Side-chain replacements in a nanobody designed against ribulose-phosphate 3-epimerase

The surface of ribulose-phosphate 3-epimerase covered by this nanobody is formed largely by loops, which offer aromatic side chains for packing and exposed backbone for hydrogen bonding. All structures and binding effects described here are model predictions, and experiments might show something different.

Target sequence: MSWSHLVRADAPHGNAPVAVAPSLLACDFARLENEIKGVERAGAEFLHLDVMDGHFVNNITFGPVLVEAIRRVSTVALDTHLMIERPDRYIDAFLDAGADILTIHIETSADARRDLRAIRDRGHKSGLALNPDRAFPDVIKAVPEADLLLVMSVFPGFGGQSFIESTLRTIEDAARFREREGLSYAIEIDGGINPQTARRAREAGVDILVAGTAIFRTPDYATAIDAIRGT

Starting nanobody: QVQLQESGGGLVQAGGSLRLSCAASGSTLSKYPIGWYRQAPGKEREFVAGIYSRDRTNYADSVKGRFTISRDNDTVYLQMNSLKPEDTAVYYCAATSPLSSSEYGGTIYWGQGTQVTVSS

Residues are numbered sequentially along each chain, without an antibody numbering scheme. Each trial modifies the reference, the best design so far, and is compared with it.

Trial 1. Y52F/Y104D is predicted to bind worse. In CDR3, binder Tyr104 fills a target pocket that includes Met52, Met83, Asp50 and Asp190, whereas aspartate only grazes target Arg217. A short, negative side chain probably suits this hydrophobic, acidic pocket poorly. In CDR2, Phe52 also lacks the hydroxyl that bonds to the backbone of target Pro156, so either replacement may contribute.

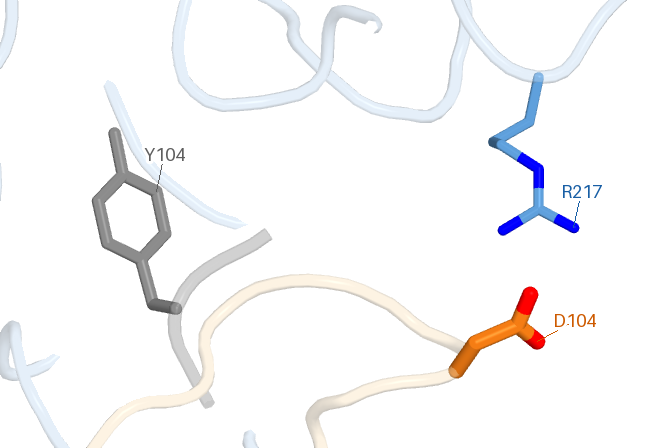
Y104D near target Arg217, with the old binder superimposed on the new pose (old side chain gray, new orange, target blue). Throughout, dashed lines are the polar contacts of just the one model drawn; the text goes by what most predictions agree on, which may be fewer bonds.

Trial 2. G50D/I51V ranks far lower. Both CDR2 positions lie at the edge of target Phe158 in the reference, and the variant cannot be placed reliably on the target. A charged side chain may be hard to accommodate where glycine sits beside this ring.

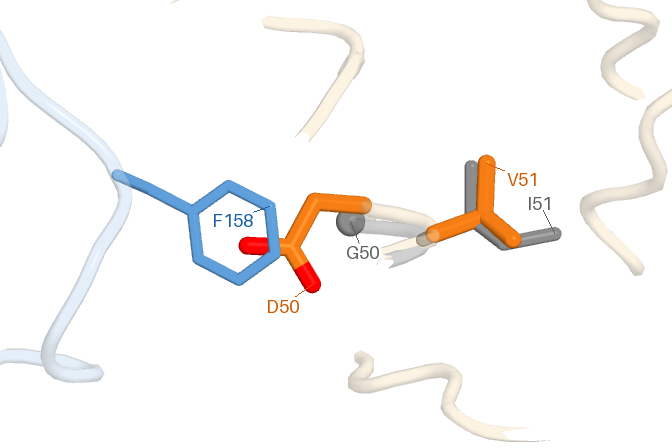
G50D/I51V overlaid on the earlier pose, beside target Phe158.

Trial 3. G35F/G50P is predicted to be very harmful. These glycines, in CDR1 and CDR2, lightly contact target Phe158, and no dependable binding mode emerges without them. Added bulk could crowd the target loop, or proline could distort the nanobody's strand.

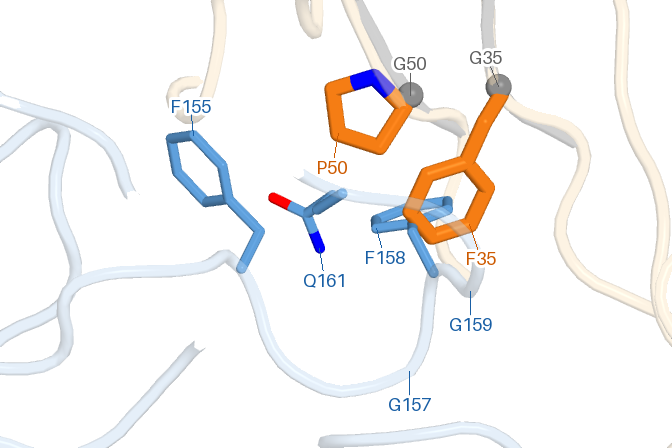
G35F/G50P overlaid on the earlier pose, with target Phe155, Phe158 and Gln161.

Trial 4. S53T/E103R is predicted to bind better and becomes the reference. In CDR3, Glu103 makes only glancing contacts, while Arg103 lies against target Ala26, Cys27 and Asp28 and forms a salt bridge with target Glu35. A long, positive side chain plausibly complements this acidic patch. In CDR2, Thr53 keeps serine's hydrogen bonds to target Asn58 and adds packing, so the credit may be shared. The gain comes even though binder Tyr104 loses hydrogen bonds to target Gly157, Phe158 and Asp190.

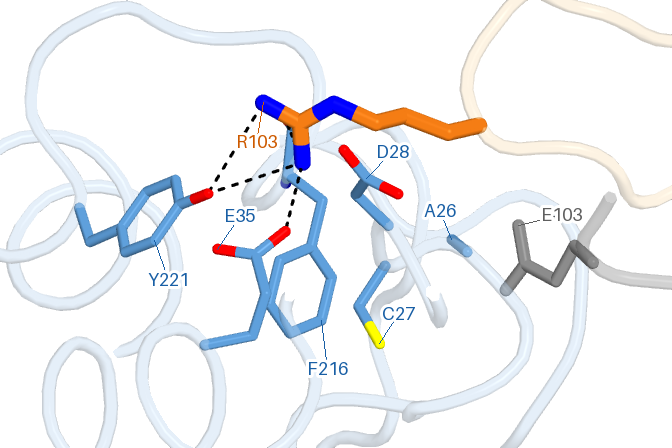
E103R with target Ala26, Cys27, Asp28 and Glu35, the old binder superimposed on the new pose.

Trial 5. With Y52F/N58D, the design ranks far lower. Binder Asn58, in CDR2, hydrogen-bonds to target Asp133; aspartate instead puts two negative charges together, a likely source of repulsion. Binder Phe52 again forfeits the bond to target Pro156, and binder Thr53 loses part of its hold on target Asn58. A new salt bridge from binder Lys64 to target Asp133 does not compensate.

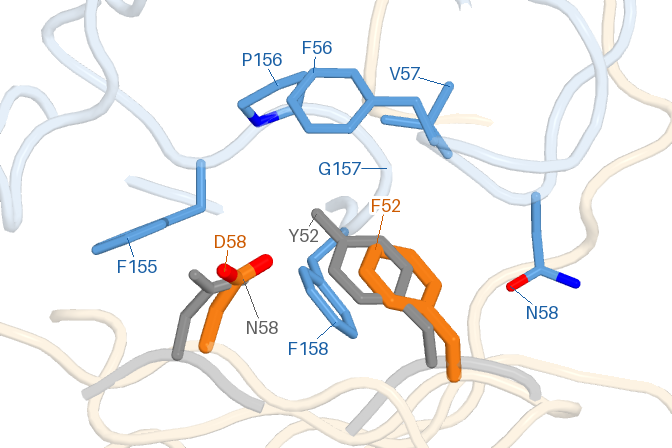
Y52F/N58D with target Val57, Phe155, Pro156 and Phe158.

Trial 6. G50F/T96I is predicted to bind much worse. In the reference, CDR3 Thr96 rests against target Phe158 and bonds to the backbone of target Gly159. Isoleucine lacks the necessary hydroxyl, and a ring at binder position 50 may find no room. The variant's placement is too uncertain to confirm either explanation.

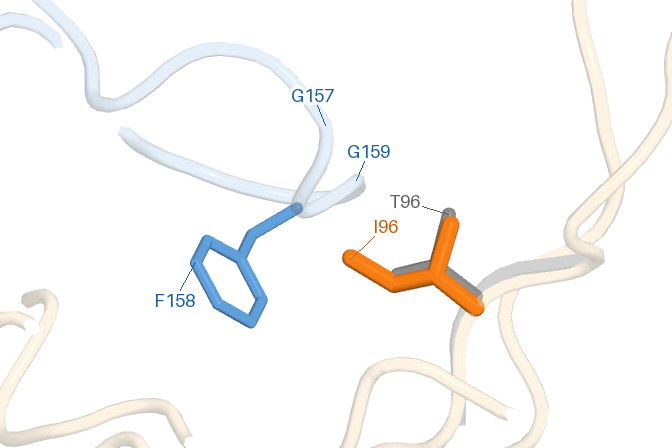
T96I overlaid on the earlier pose, with target Gly157, Phe158 and Gly159.

Trial 7. D55G/S101G is predicted to be helpful, and both replacements are carried forward. CDR2 position 55 has no persistent target contact before or after, while CDR3 Gly101 merely brushes target Leu25, against which serine packs. The contacts do not explain the gain; glycine may let the loops adopt more favorable shapes.

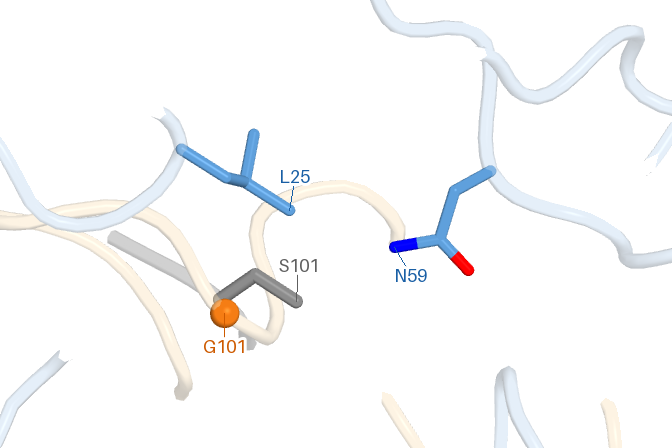
S101G with target Leu25 and Asn59.

Trial 8. P33L/P98A ranks far below the reference. In CDR1, Leu33 retains proline's packing against target Asn58 and Phe158 and adds Gly157, while CDR3 position 98 remains marginal to the interface. Elsewhere, binder Glu44, Thr53 and Arg103 each lose an interaction. Removing rigid prolines may loosen the loops and disturb the wider fit.

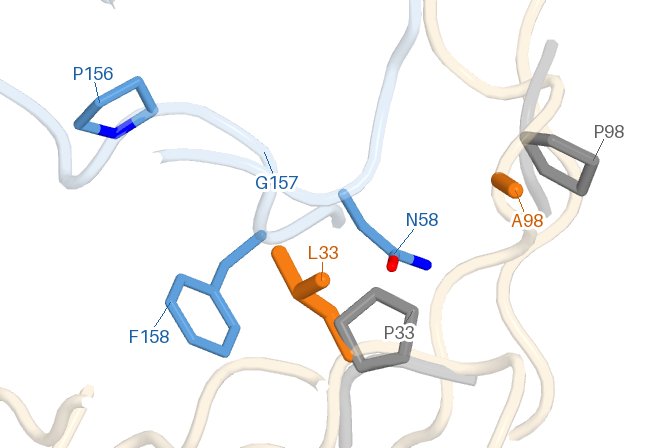
P33L/P98A with target Asn58, Gly157 and Phe158.

Trial 9. I51L/R54S is predicted to be harmless but brings no clear gain, so the reference stands. In CDR2, position 51 barely reaches target Phe158 with either side chain. Binder Ser54 gives up arginine's packing and hydrogen bond with target His55 and its salt bridge with target Glu85, suggesting that these contacts add little overall.

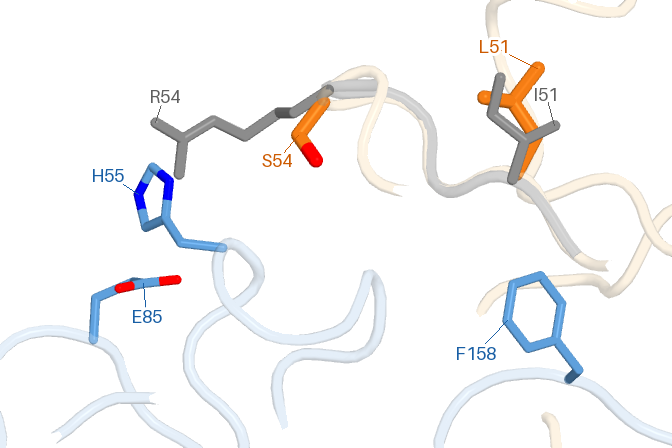
I51L/R54S with target His55, Glu85 and Phe158.

Trial 10. For N58Q/P98I, predicted binding is worse. Binder Gln58 still lies against target Phe155 but loses the hydrogen bond to target Asp133, perhaps because its amide extends too far. Binder Ile98 gains packing with target Asn58 and a backbone hydrogen bond to target Asn59, without rescuing the pair.

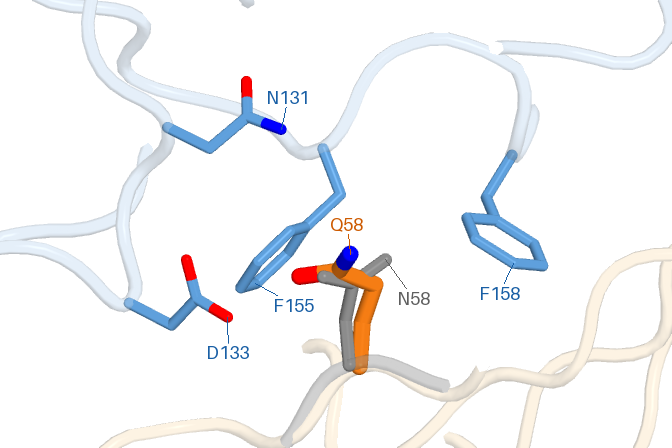
N58Q with target Asn131, Asp133, Phe155 and Phe158.

Trial 11. G35I/G50P ranks far lower. As in trial 3, replacing both glycines next to target Phe158 leaves no trustworthy model of the complex. Space there is probably tight, although the shared proline alone could account for both results.

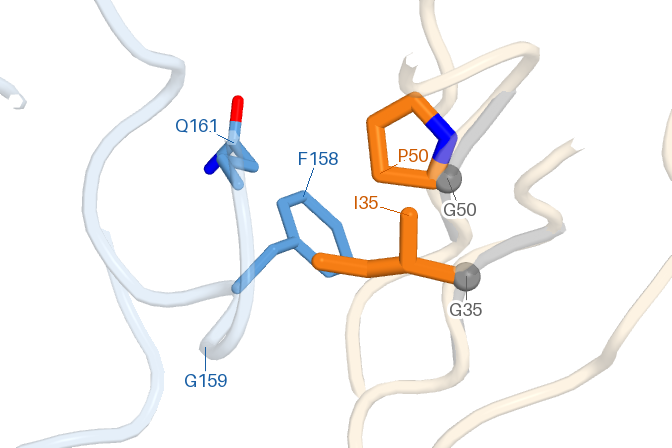
G35I/G50P overlaid on the earlier pose, with target Phe158, Gly159 and Gln161.

Trial 12. P98T/G101A is predicted to be harmful. Both CDR3 replacements add packing, Thr98 against target Asn58 and Ala101 against target Leu25, so the contacts offer no clear cause. The backbone preferences of proline and glycine may matter more here than added contact.

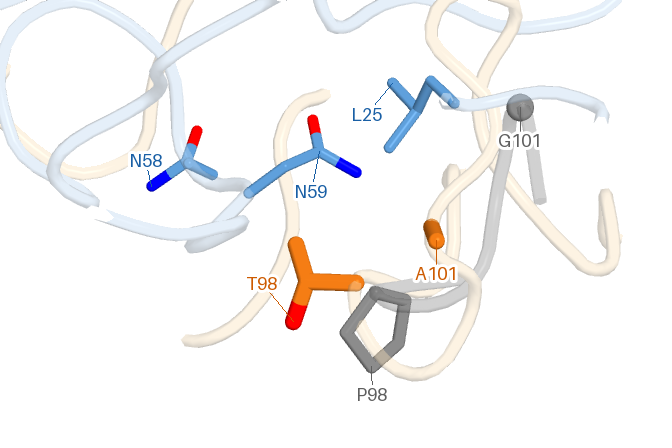
P98T/G101A with target Leu25, Asn58 and Asn59.

Trial 13. R56S/R103Y is predicted to bind far worse. In CDR2, Arg56 lies along target Phe56 and bonds to its backbone, whereas serine makes no lasting contact. Binder Tyr103 meets target Leu25 but loses arginine's salt bridge to target Glu35 and its bond to the backbone of target Phe216. Lost reach and lost charge may both count.

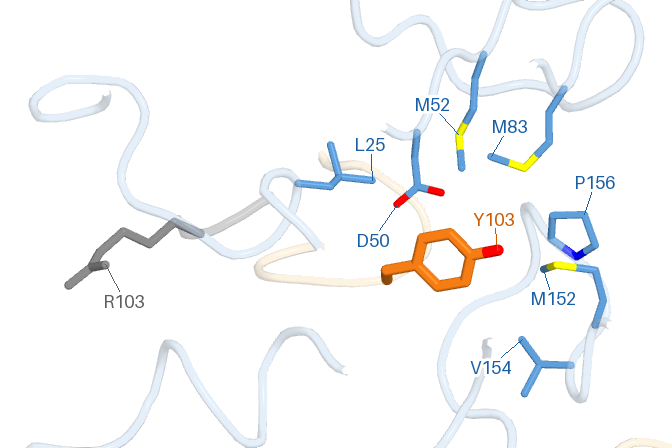
R103Y with target Leu25, Asp50 and Met52, the old binder superimposed on the new pose.

Trial 14. The I51E/S100E variant ranks lower. Binder position 51 still only skims target Phe158, while CDR3 position 100 loses its backbone hydrogen bond to target Asn59. Binder Arg56 and Asn58 also lose hydrogen bonds. These losses apparently outweigh the new contacts, which include a salt bridge from binder Arg56 to target Glu85.

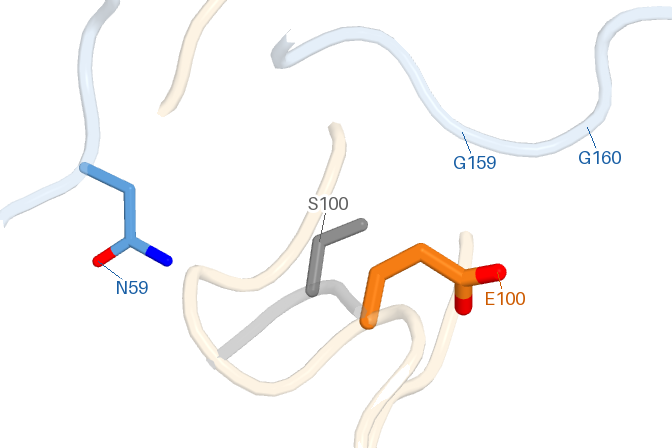
S100E with target Asn59, Gly159 and Gly160.

Trial 15. P33D/R56T is predicted to be strongly harmful. The variant has no well-defined position on the target. Aspartate presumably suits the nonpolar contact between binder Pro33 and target Phe158 poorly, and threonine may be too short to reach target Phe56.

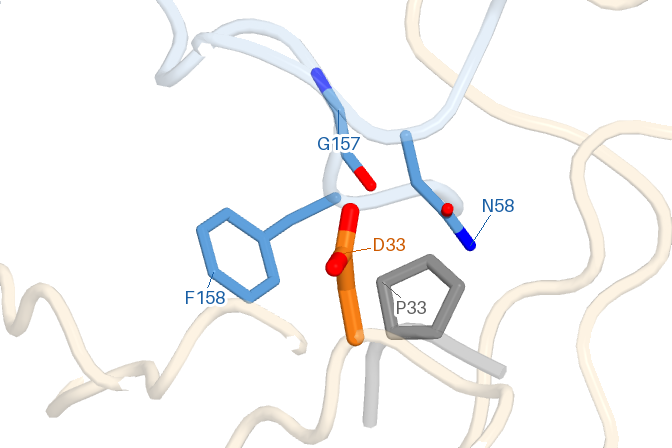
P33D with target Asn58, Gly157 and Phe158.

Trial 16. R56Y/R103K ranks far lower. Binder Tyr56 still touches target Phe56 but trades the bond to its backbone for one to target Glu85. Binder Lys103 leaves the Glu35 patch for salt bridges with target Asp50 and Asp190, while the framework loses contacts with target Gln161 and Ser162. Keeping the positive charge at position 103 thus does not ensure the same fit.

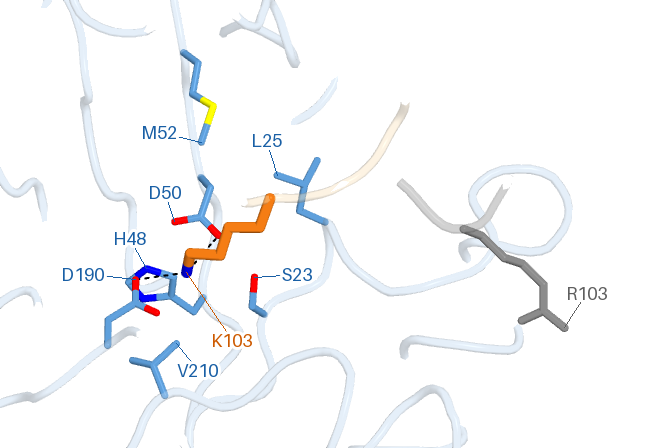
R103K with target Asp50, Met52 and Asp190, the old binder superimposed on the new pose.

The best design is that of trial 7, carrying S53T/D55G/S101G/E103R. It is predicted to bind far better than the starting nanobody, through a confidently modelled interface.

Final nanobody: QVQLQESGGGLVQAGGSLRLSCAASGSTLSKYPIGWYRQAPGKEREFVAGIYTRGRTNYADSVKGRFTISRDNDTVYLQMNSLKPEDTAVYYCAATSPLSGSRYGGTIYWGQGTQVTVSS

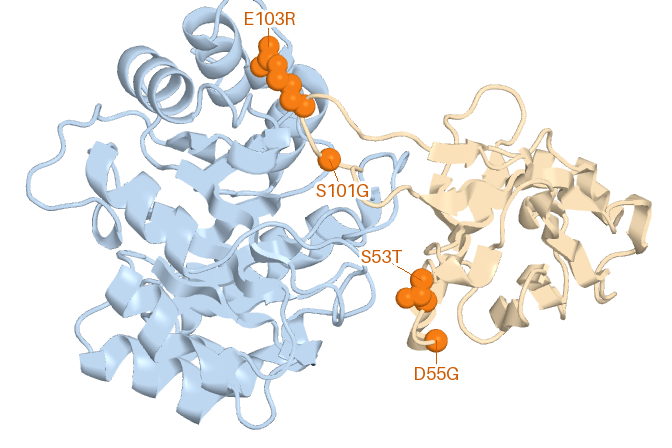
The final complex, with the target pale blue, the binder pale orange and side chains that differ from the start as orange spheres.

The predictions favor a close fit around the target loop from Phe155 to Ser162, although paired replacements leave each position's role an inference. On the binder, this means Pro33 and framework Phe47 for packing, glycines at 35 and 50 for room, hydroxyls at Tyr52 and Thr96 for the target backbone, and a short, neutral Asn58 facing target Asp133.

Beyond that loop, they favor binder Thr53 against target Asn58, Arg56 along target Phe56, and Arg103 at the target's acidic Asp28/Glu35 patch. Binder Tyr104 is retained, though it ends up against target Asp28 rather than in its initial pocket. Binder Gly55, Pro98 and Gly101 may serve loop shape, while position 54 appears tolerant. The predictions disfavor bulk at the glycines beside target Phe158, acidic residues at binder positions 33, 50, 58 and 104, and extra packing gained at the expense of the loop prolines.